The surface that this 65-residue minibinder covers on its target, a lipocalin-like domain-containing protein from Emticicia, is made up of β-strands and neighbouring loops. The strands present several nonpolar and aromatic side chains among polar ones, while the loops offer both side chains to lean against and backbone groups available for hydrogen bonding.

Target sequence: MKKLVVALGITIGLLSCQSDISPKKLIGEWSPTYEMQQKENGKWGKWVTINTLMALPNIEFKTSGAFLRDGKPGAECCSAGNKYTVKDKTIFFSDLKDCPNVSCVTGPQWTIYQLDSKVMVIGSAESRSKYLRVK

Starting binder sequence: QYSEFMRRMLRRVRRAMRRYRRRRGLRRATRAQIRRVAREQLRKYAPAPLFSDIVDEAEAVLAAE

Predicted structure:
Amino acid sequence: MKKLVVALGITIGLLSCQSDISPKKLIGEWSPTYEMQQKENGKWGKWVTINTLMALPNIEFKTSGAFLRDGKPGAECCSAGNKYTVKDKTIFFSDLKDCPNVSCVTGPQWTIYQLDSKVMVIGSAESRSKYLRVK
Amino acid sequence: QYSEFMRRMLRRVRRAMRRYRRRRGLRRATRAQIRRVAREQLRKYAPAPLFSDIVDEAEAVLAAE
Repeated sequence: MKKLVVALGITIGLLSCQSDISPKKLIGEWSPTYEMQQKENGKWGKWVTINTLMALPNIEFKTSGAFLRDGKPGAECCSAGNKYTVKDKTIFFSDLKDCPNVSCVTGPQWTIYQLDSKVMVIGSAESRSKYLRVK
Repeated sequence: QYSEFMRRMLRRVRRAMRRYRRRRGLRRATRAQIRRVAREQLRKYAPAPLFSDIVDEAEAVLAAE
């Protein structure tokens, strides 16, 4: 009884603490699908497709820790940084672009909602977008 | 034509740019002024990974008008 209770407790604790995303799966170049979701009353809404006259960039996470947009350093005001790290389900950006006279709503981080060999879904607590891996 | 989301985003920025120009007595705004207003208006609505790209789109459209 005591051994079984301790084993169950340890197992439950380990499962709840091991929600890591493999950094290796993030590595590579990703093409935008132009699909996004927003939260509506605390629930994810439908996937909708947006359009733009300007092509949305591919994004890239390099093994060096560099983040790129269309092959160039990826930092933009209120958006990403030139360098990244990953812990659990969060991408943390550094080497940020200076943003004088602008109050950014979110910090320099994105949440990973889905990441496998083909698909990545990333965003914030309120909205997210989808990417497909480039070969 | 733009999707409903993009039409909403552009409408927000256009309205804010009209107010911005009126308050400052400007006939035309610079690209930098348009970009700043776009960032302020869109930061709550645009998905974080797409934010700078949607701001770029709004700047390009309004600068051409």

All structures here are computer models, and every effect on binding is predicted from them rather than measured.

The binder has three helices. Its N-terminus lies along the target loop containing Asn51, its second helix reaches target Cys77 and Ser103, and its third helix runs from the strands around target Trp110 towards target Leu53. Each step edits the baseline, meaning the best design so far, and is judged against it.

The first step, P47L, in the loop before the third helix, is predicted to be tolerated. Binder Pro47 rests against target Met36 and Ser127, whereas leucine only grazes Ser127. Binder Ser3 loses its backbone hydrogen bond to target Asn51, but binder Ala46 gains one to target Ser124, so losses and gains may cancel. Proline is retained.

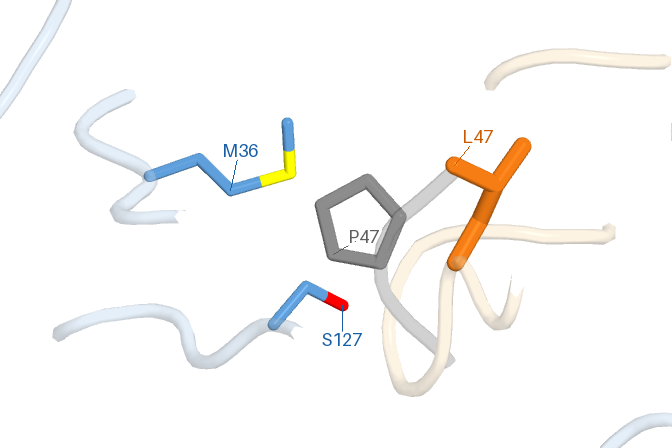
The P47L edit beside target Met36 and Ser127, with the old side chain in gray, the new one in orange and target residues in blue. Dashes in these pictures mark polar contacts in a single prediction; the description keeps to bonds found in a majority of the models.

With Y2E, near the N-terminus, predicted binding is weaker. Binder Tyr2 lies against target Asn51 and Leu53, while glutamate hardly reaches Asn51, and the hydrogen bonds from binder Ser3 and Arg43 to the target disappear. A charged side chain is probably a poor substitute for a ring covering a leucine, and the edit is dropped.

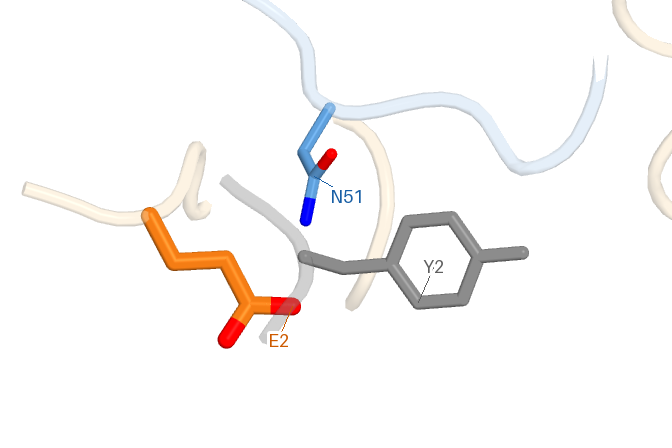
Y2E next to target Asn51, with the old binder superimposed on the new pose.

At the same position, Y2V is expected to reduce affinity greatly. Valine makes no lasting contact with the target, and binder Gln1 and Ser3 both lose their backbone hydrogen bonds to target Asn51. Nonpolar character alone seems insufficient, perhaps because a short, branched side chain cannot span this loop. Tyrosine stays.

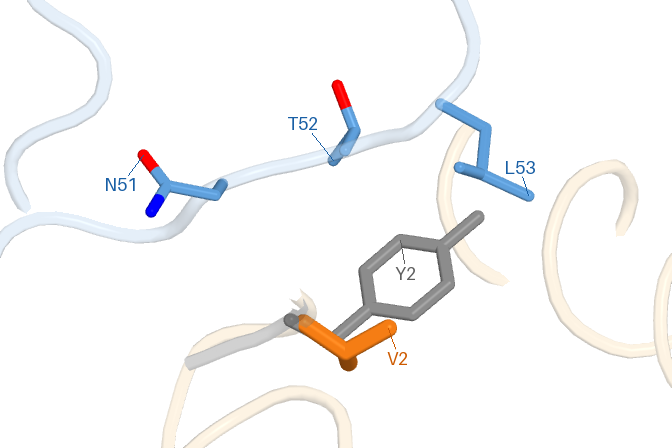
Y2V with target Asn51, Thr52 and Leu53.

The next step, P47Y, is predicted to diminish binding. Tyrosine leaves the proline's partners, target Met36 and Ser127, for target Cys78 and Cys104, and binder Ser3 again loses its hydrogen bond. Since leucine is tolerated here, the likelier difficulty is accommodating a large ring, rather than the absence of proline. The starting design remains the baseline.

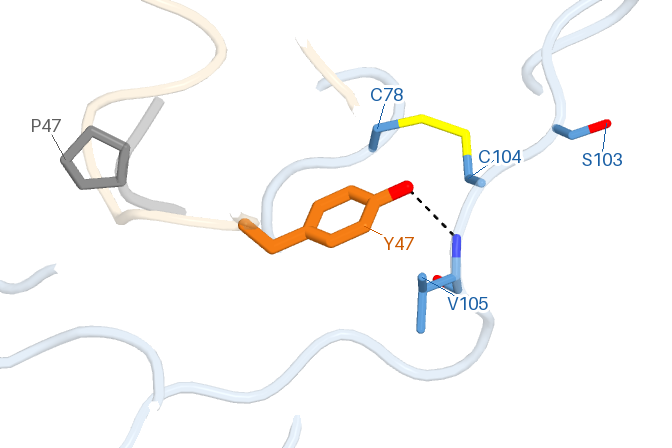
P47Y among target Cys78, Ser103, Cys104 and Val105, with the old binder overlaid on the new pose.

In the third helix, S52A is predicted to be advantageous. Alanine sits against target Glu76 just as serine does, so the contacts do not explain the gain. One possibility is that alanine, which favors helices more than serine, steadies this segment. The edit enters the baseline.

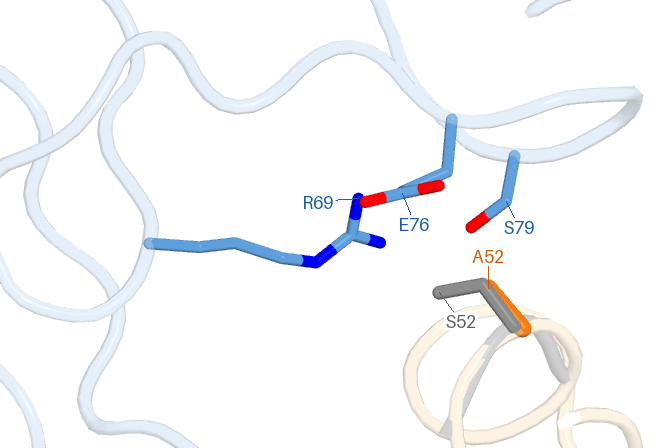
S52A near target Arg69, Glu76 and Ser79.

Towards the end of that helix, V61G makes predicted binding weaker. Binder Val61 only brushes target Leu53, and glycine has no persistent contact. The cost may come from losing this light nonpolar cover or from glycine's tendency to loosen a helix. Valine is kept.

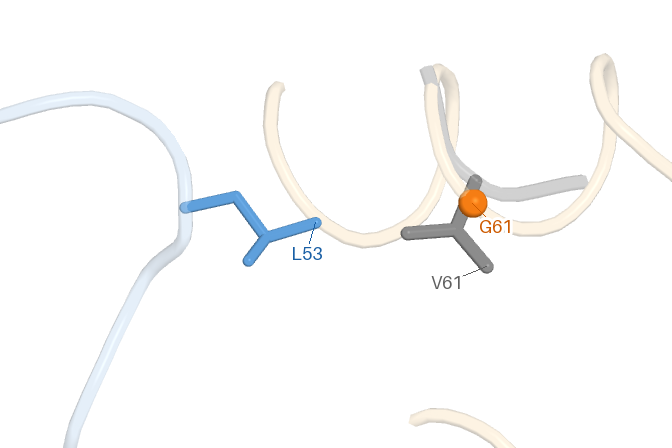
V61G beside target Leu53.

Made together, A52S and D53F are predicted to be severely damaging. The restored binder Ser52 forms a hydrogen bond with target Glu76, and phenylalanine meets target Leu56 and Pro57, as binder Asp53 does. Undoing the alanine edit probably contributes, and replacing a small acid with a nonpolar ring may add to the loss, but this step cannot apportion the cost. Neither edit is adopted.

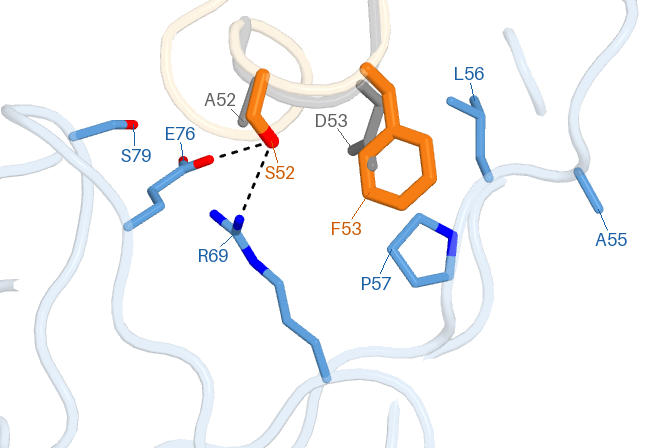
A52S and D53F with target Leu56, Pro57, Arg69, Glu76 and Ser79.

On its own, D53Y is predicted to diminish binding sharply. Tyrosine keeps the contacts with target Leu56 and Pro57 and extends to target Arg69, which also gains a hydrogen bond from the backbone of binder Pro49. Both aromatic replacements remove a negative charge near this arginine, which may matter more than any added contact, although their bulk could also be responsible. Aspartate remains.

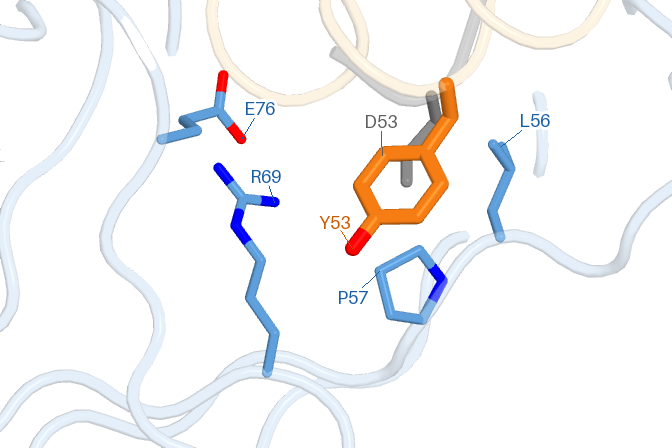
D53Y among target Leu56, Pro57, Arg69 and Glu76.

One helical turn further on, D56E leaves predicted binding about the same. The longer glutamate settles against target Met54, which binder Asp56 only skims. The charge is conserved and the closer approach brings no evident benefit, so the baseline stands.

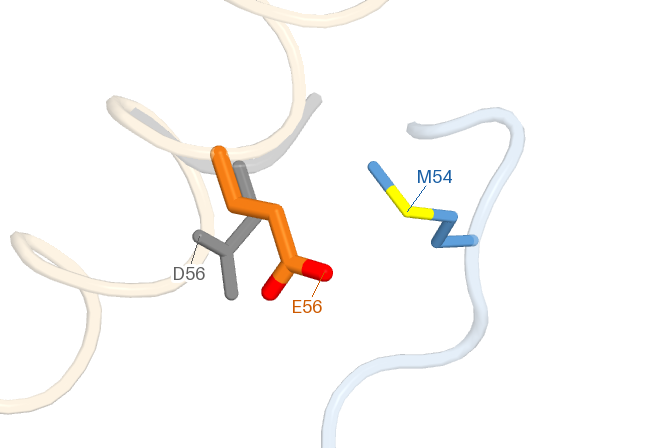
D56E next to target Met54.

Back at the N-terminus, Y2W is expected to reduce affinity substantially. Tryptophan still covers target Leu53 but gives up target Asn51, as does the backbone of binder Ser3. With an acid, a small nonpolar residue and a larger ring all faring worse, the particular shape of tyrosine appears to suit this loop. The edit is discarded.

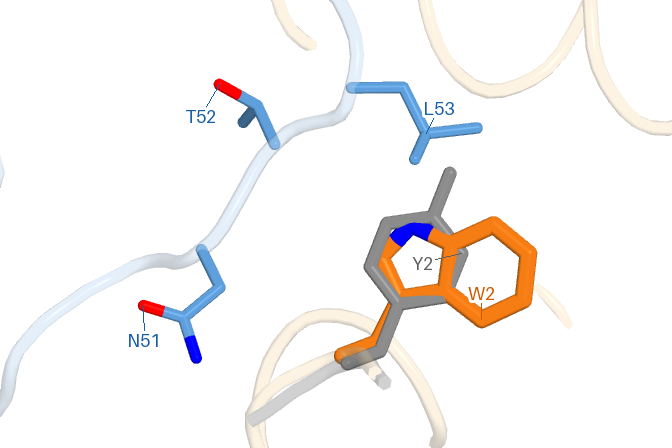
Y2W alongside target Asn51, Thr52 and Leu53.

At the start of the third helix, A48P is predicted to boost binding. Binder Ala48 makes only glancing contact with the target, whereas proline fits against target Trp110, Gly123 and Ser124. Binder Phe51 also comes to rest on target Ser79. Proline is well accommodated in the first turn of a helix, and here it plausibly fills space while restraining the backbone. It joins Ala52 in the baseline.

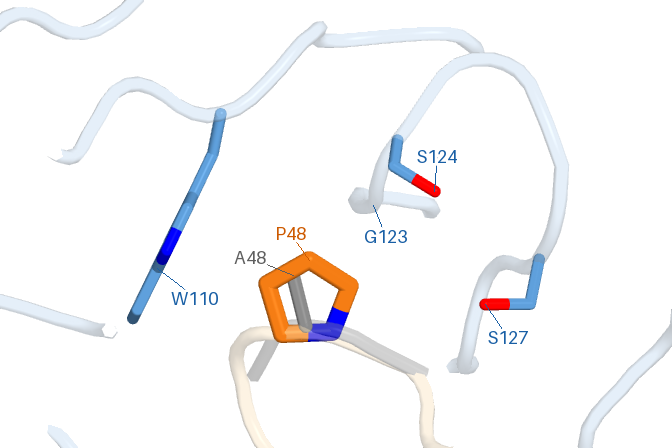
A48P with target Trp110, Gly123, Ser124 and Ser127.

In the second helix, R43M is predicted to be damaging. Binder Arg43 donates a hydrogen bond to the backbone of target Ser103, while methionine lies along target Ser103, Cys104 and Val105 without one. Nonpolar contact apparently does not make up for the polar interaction or the charge, and arginine is retained.

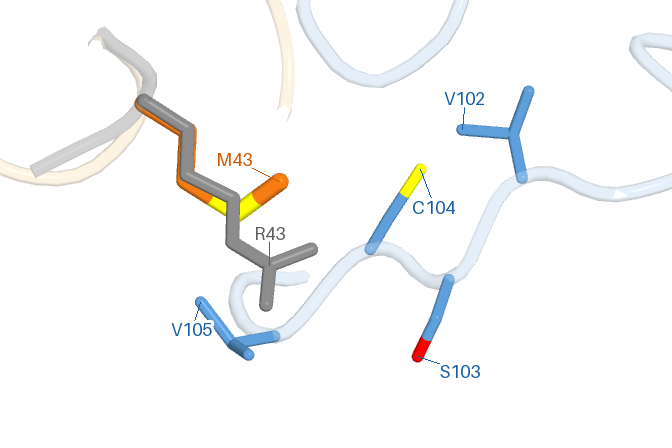
R43M beside target Val102, Ser103, Cys104 and Val105.

With F51W, in the third helix, predicted binding is much weaker. Tryptophan keeps the phenylalanine's contact with target Ser79 and adds target Cys78, while binder Tyr2 loses touch with target Asn51. The larger ring may shift how the binder sits, though these contacts do not account for so large a loss. The baseline is unchanged.

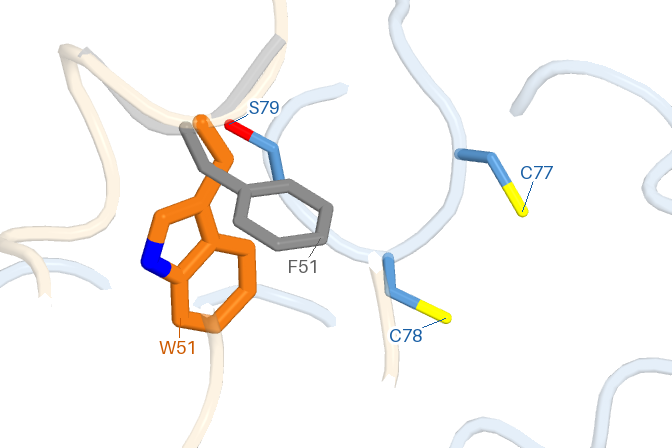
F51W near target Cys77, Cys78 and Ser79.

The pair Q1L and F5K is predicted to diminish binding severely. In the baseline, the backbone of binder Gln1 bonds to target Asn51, and binder Phe5, in the first helix, nestles against target Met36, Gln38 and Ile50. The edited binder cannot be placed reliably, so its contacts are unknown. Putting a charged lysine on a largely nonpolar patch is a plausible cause, but neither edit is tested alone. Both are set aside.

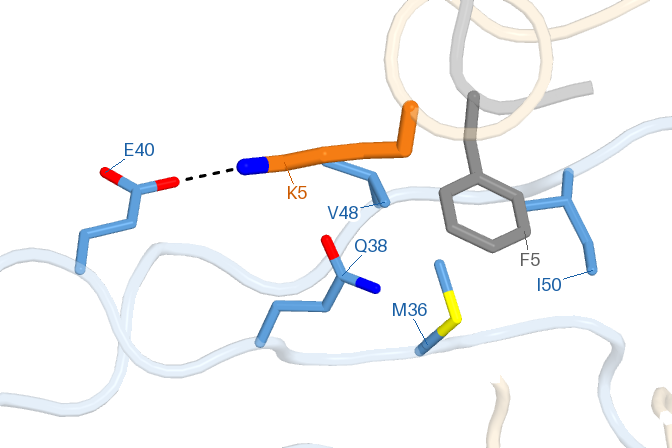
F5K with target Met36, Gln38, Glu40, Val48 and Ile50.

The edit R36S, in the second helix, is predicted to be tolerated. Arginine and serine alike make only marginal contact with target Asn101, suggesting that this side chain contributes little in this baseline. The edit is not carried forward.

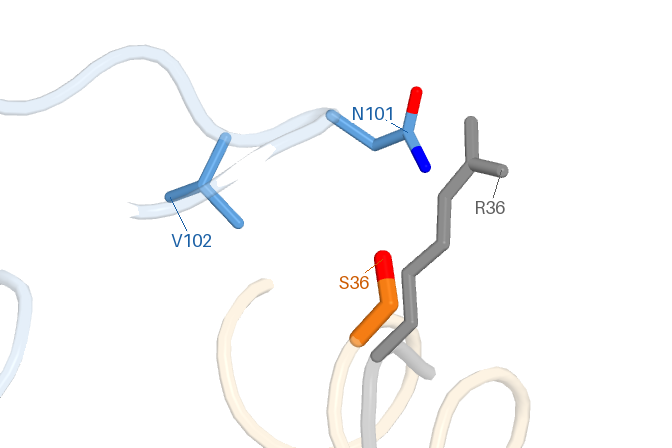
R36S near target Asn101 and Val102.

Combining A46V, in the loop before the third helix, with F51L is expected to enhance affinity. Valine, like alanine, just grazes target Ser127, and leucine touches target Ser79 more lightly than phenylalanine does. Binder Arg39 gains contact with target Cys78, while binder Tyr2 and Pro48 lose target Asn51 and Trp110, respectively. A smaller residue at binder position 51 may ease the fit, consistent with the tryptophan result, but neither edit can be credited separately. Both are kept.

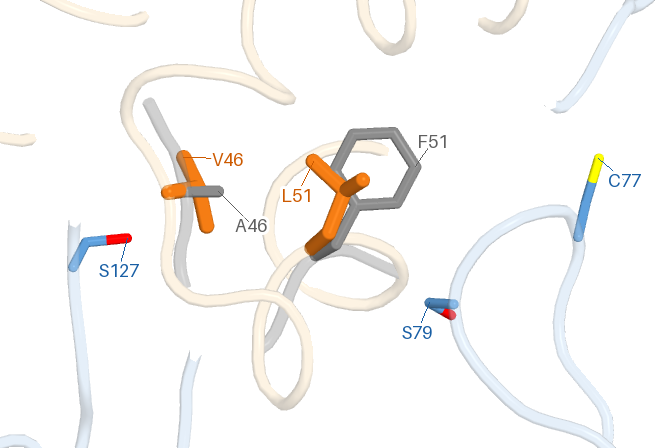
A46V and F51L with target Cys77, Ser79 and Ser127.

The best design overall therefore carries A46V, A48P, F51L and S52A. Its predicted binding is much stronger than that of the starting design, and its interface is modelled with confidence.

Final binder sequence: QYSEFMRRMLRRVRRAMRRYRRRRGLRRATRAQIRRVAREQLRKYVPPPLLADIVDEAEAVLAAE

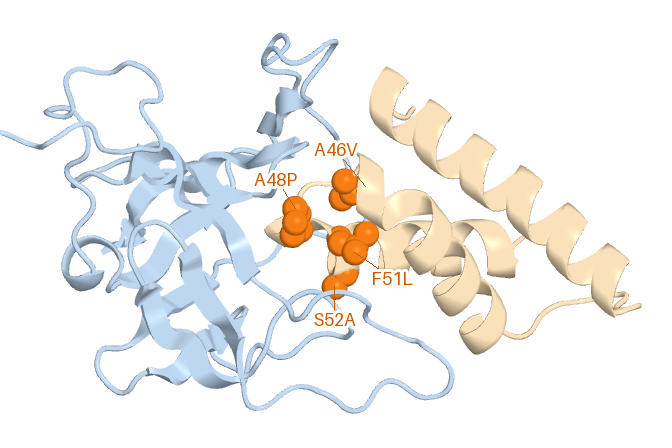
The whole final complex, with the target in pale blue, the binder in pale orange and the side chains that differ from the start as orange spheres.

Against this target, the predictions favor a binder anchored through its N-terminal segment and its third helix. At the N-terminus, they favor tyrosine at position 2 over target Leu53, flanked by backbone hydrogen bonds to target Asn51, and probably a nonpolar ring at position 5 against target Met36 and Ile50. Binder Pro47, Pro48 and Pro49 cover the target's strands, with proline preferred to alanine at 48, leucine tolerated at 47, and 49 untested. Along the third helix, the preferences are alanine at 52 and aspartate at 53, which forms a salt bridge with target Arg69 in the final model. Binder Glu57, also untested, hydrogen-bonds to the backbone of target Leu53 and Met54. Binder Val46 and Leu51 are favored as a pair, while positions 36 and 56 allow some latitude.

The predictions argue against replacing binder Tyr2, against tyrosine at 47, tryptophan at 51 or an aromatic ring at 53, and against methionine at 43 or glycine at 61. Several of these edits add contacts yet weaken predicted binding, so the models favor side chains matched to the local shape and polarity over those that simply touch more of the target.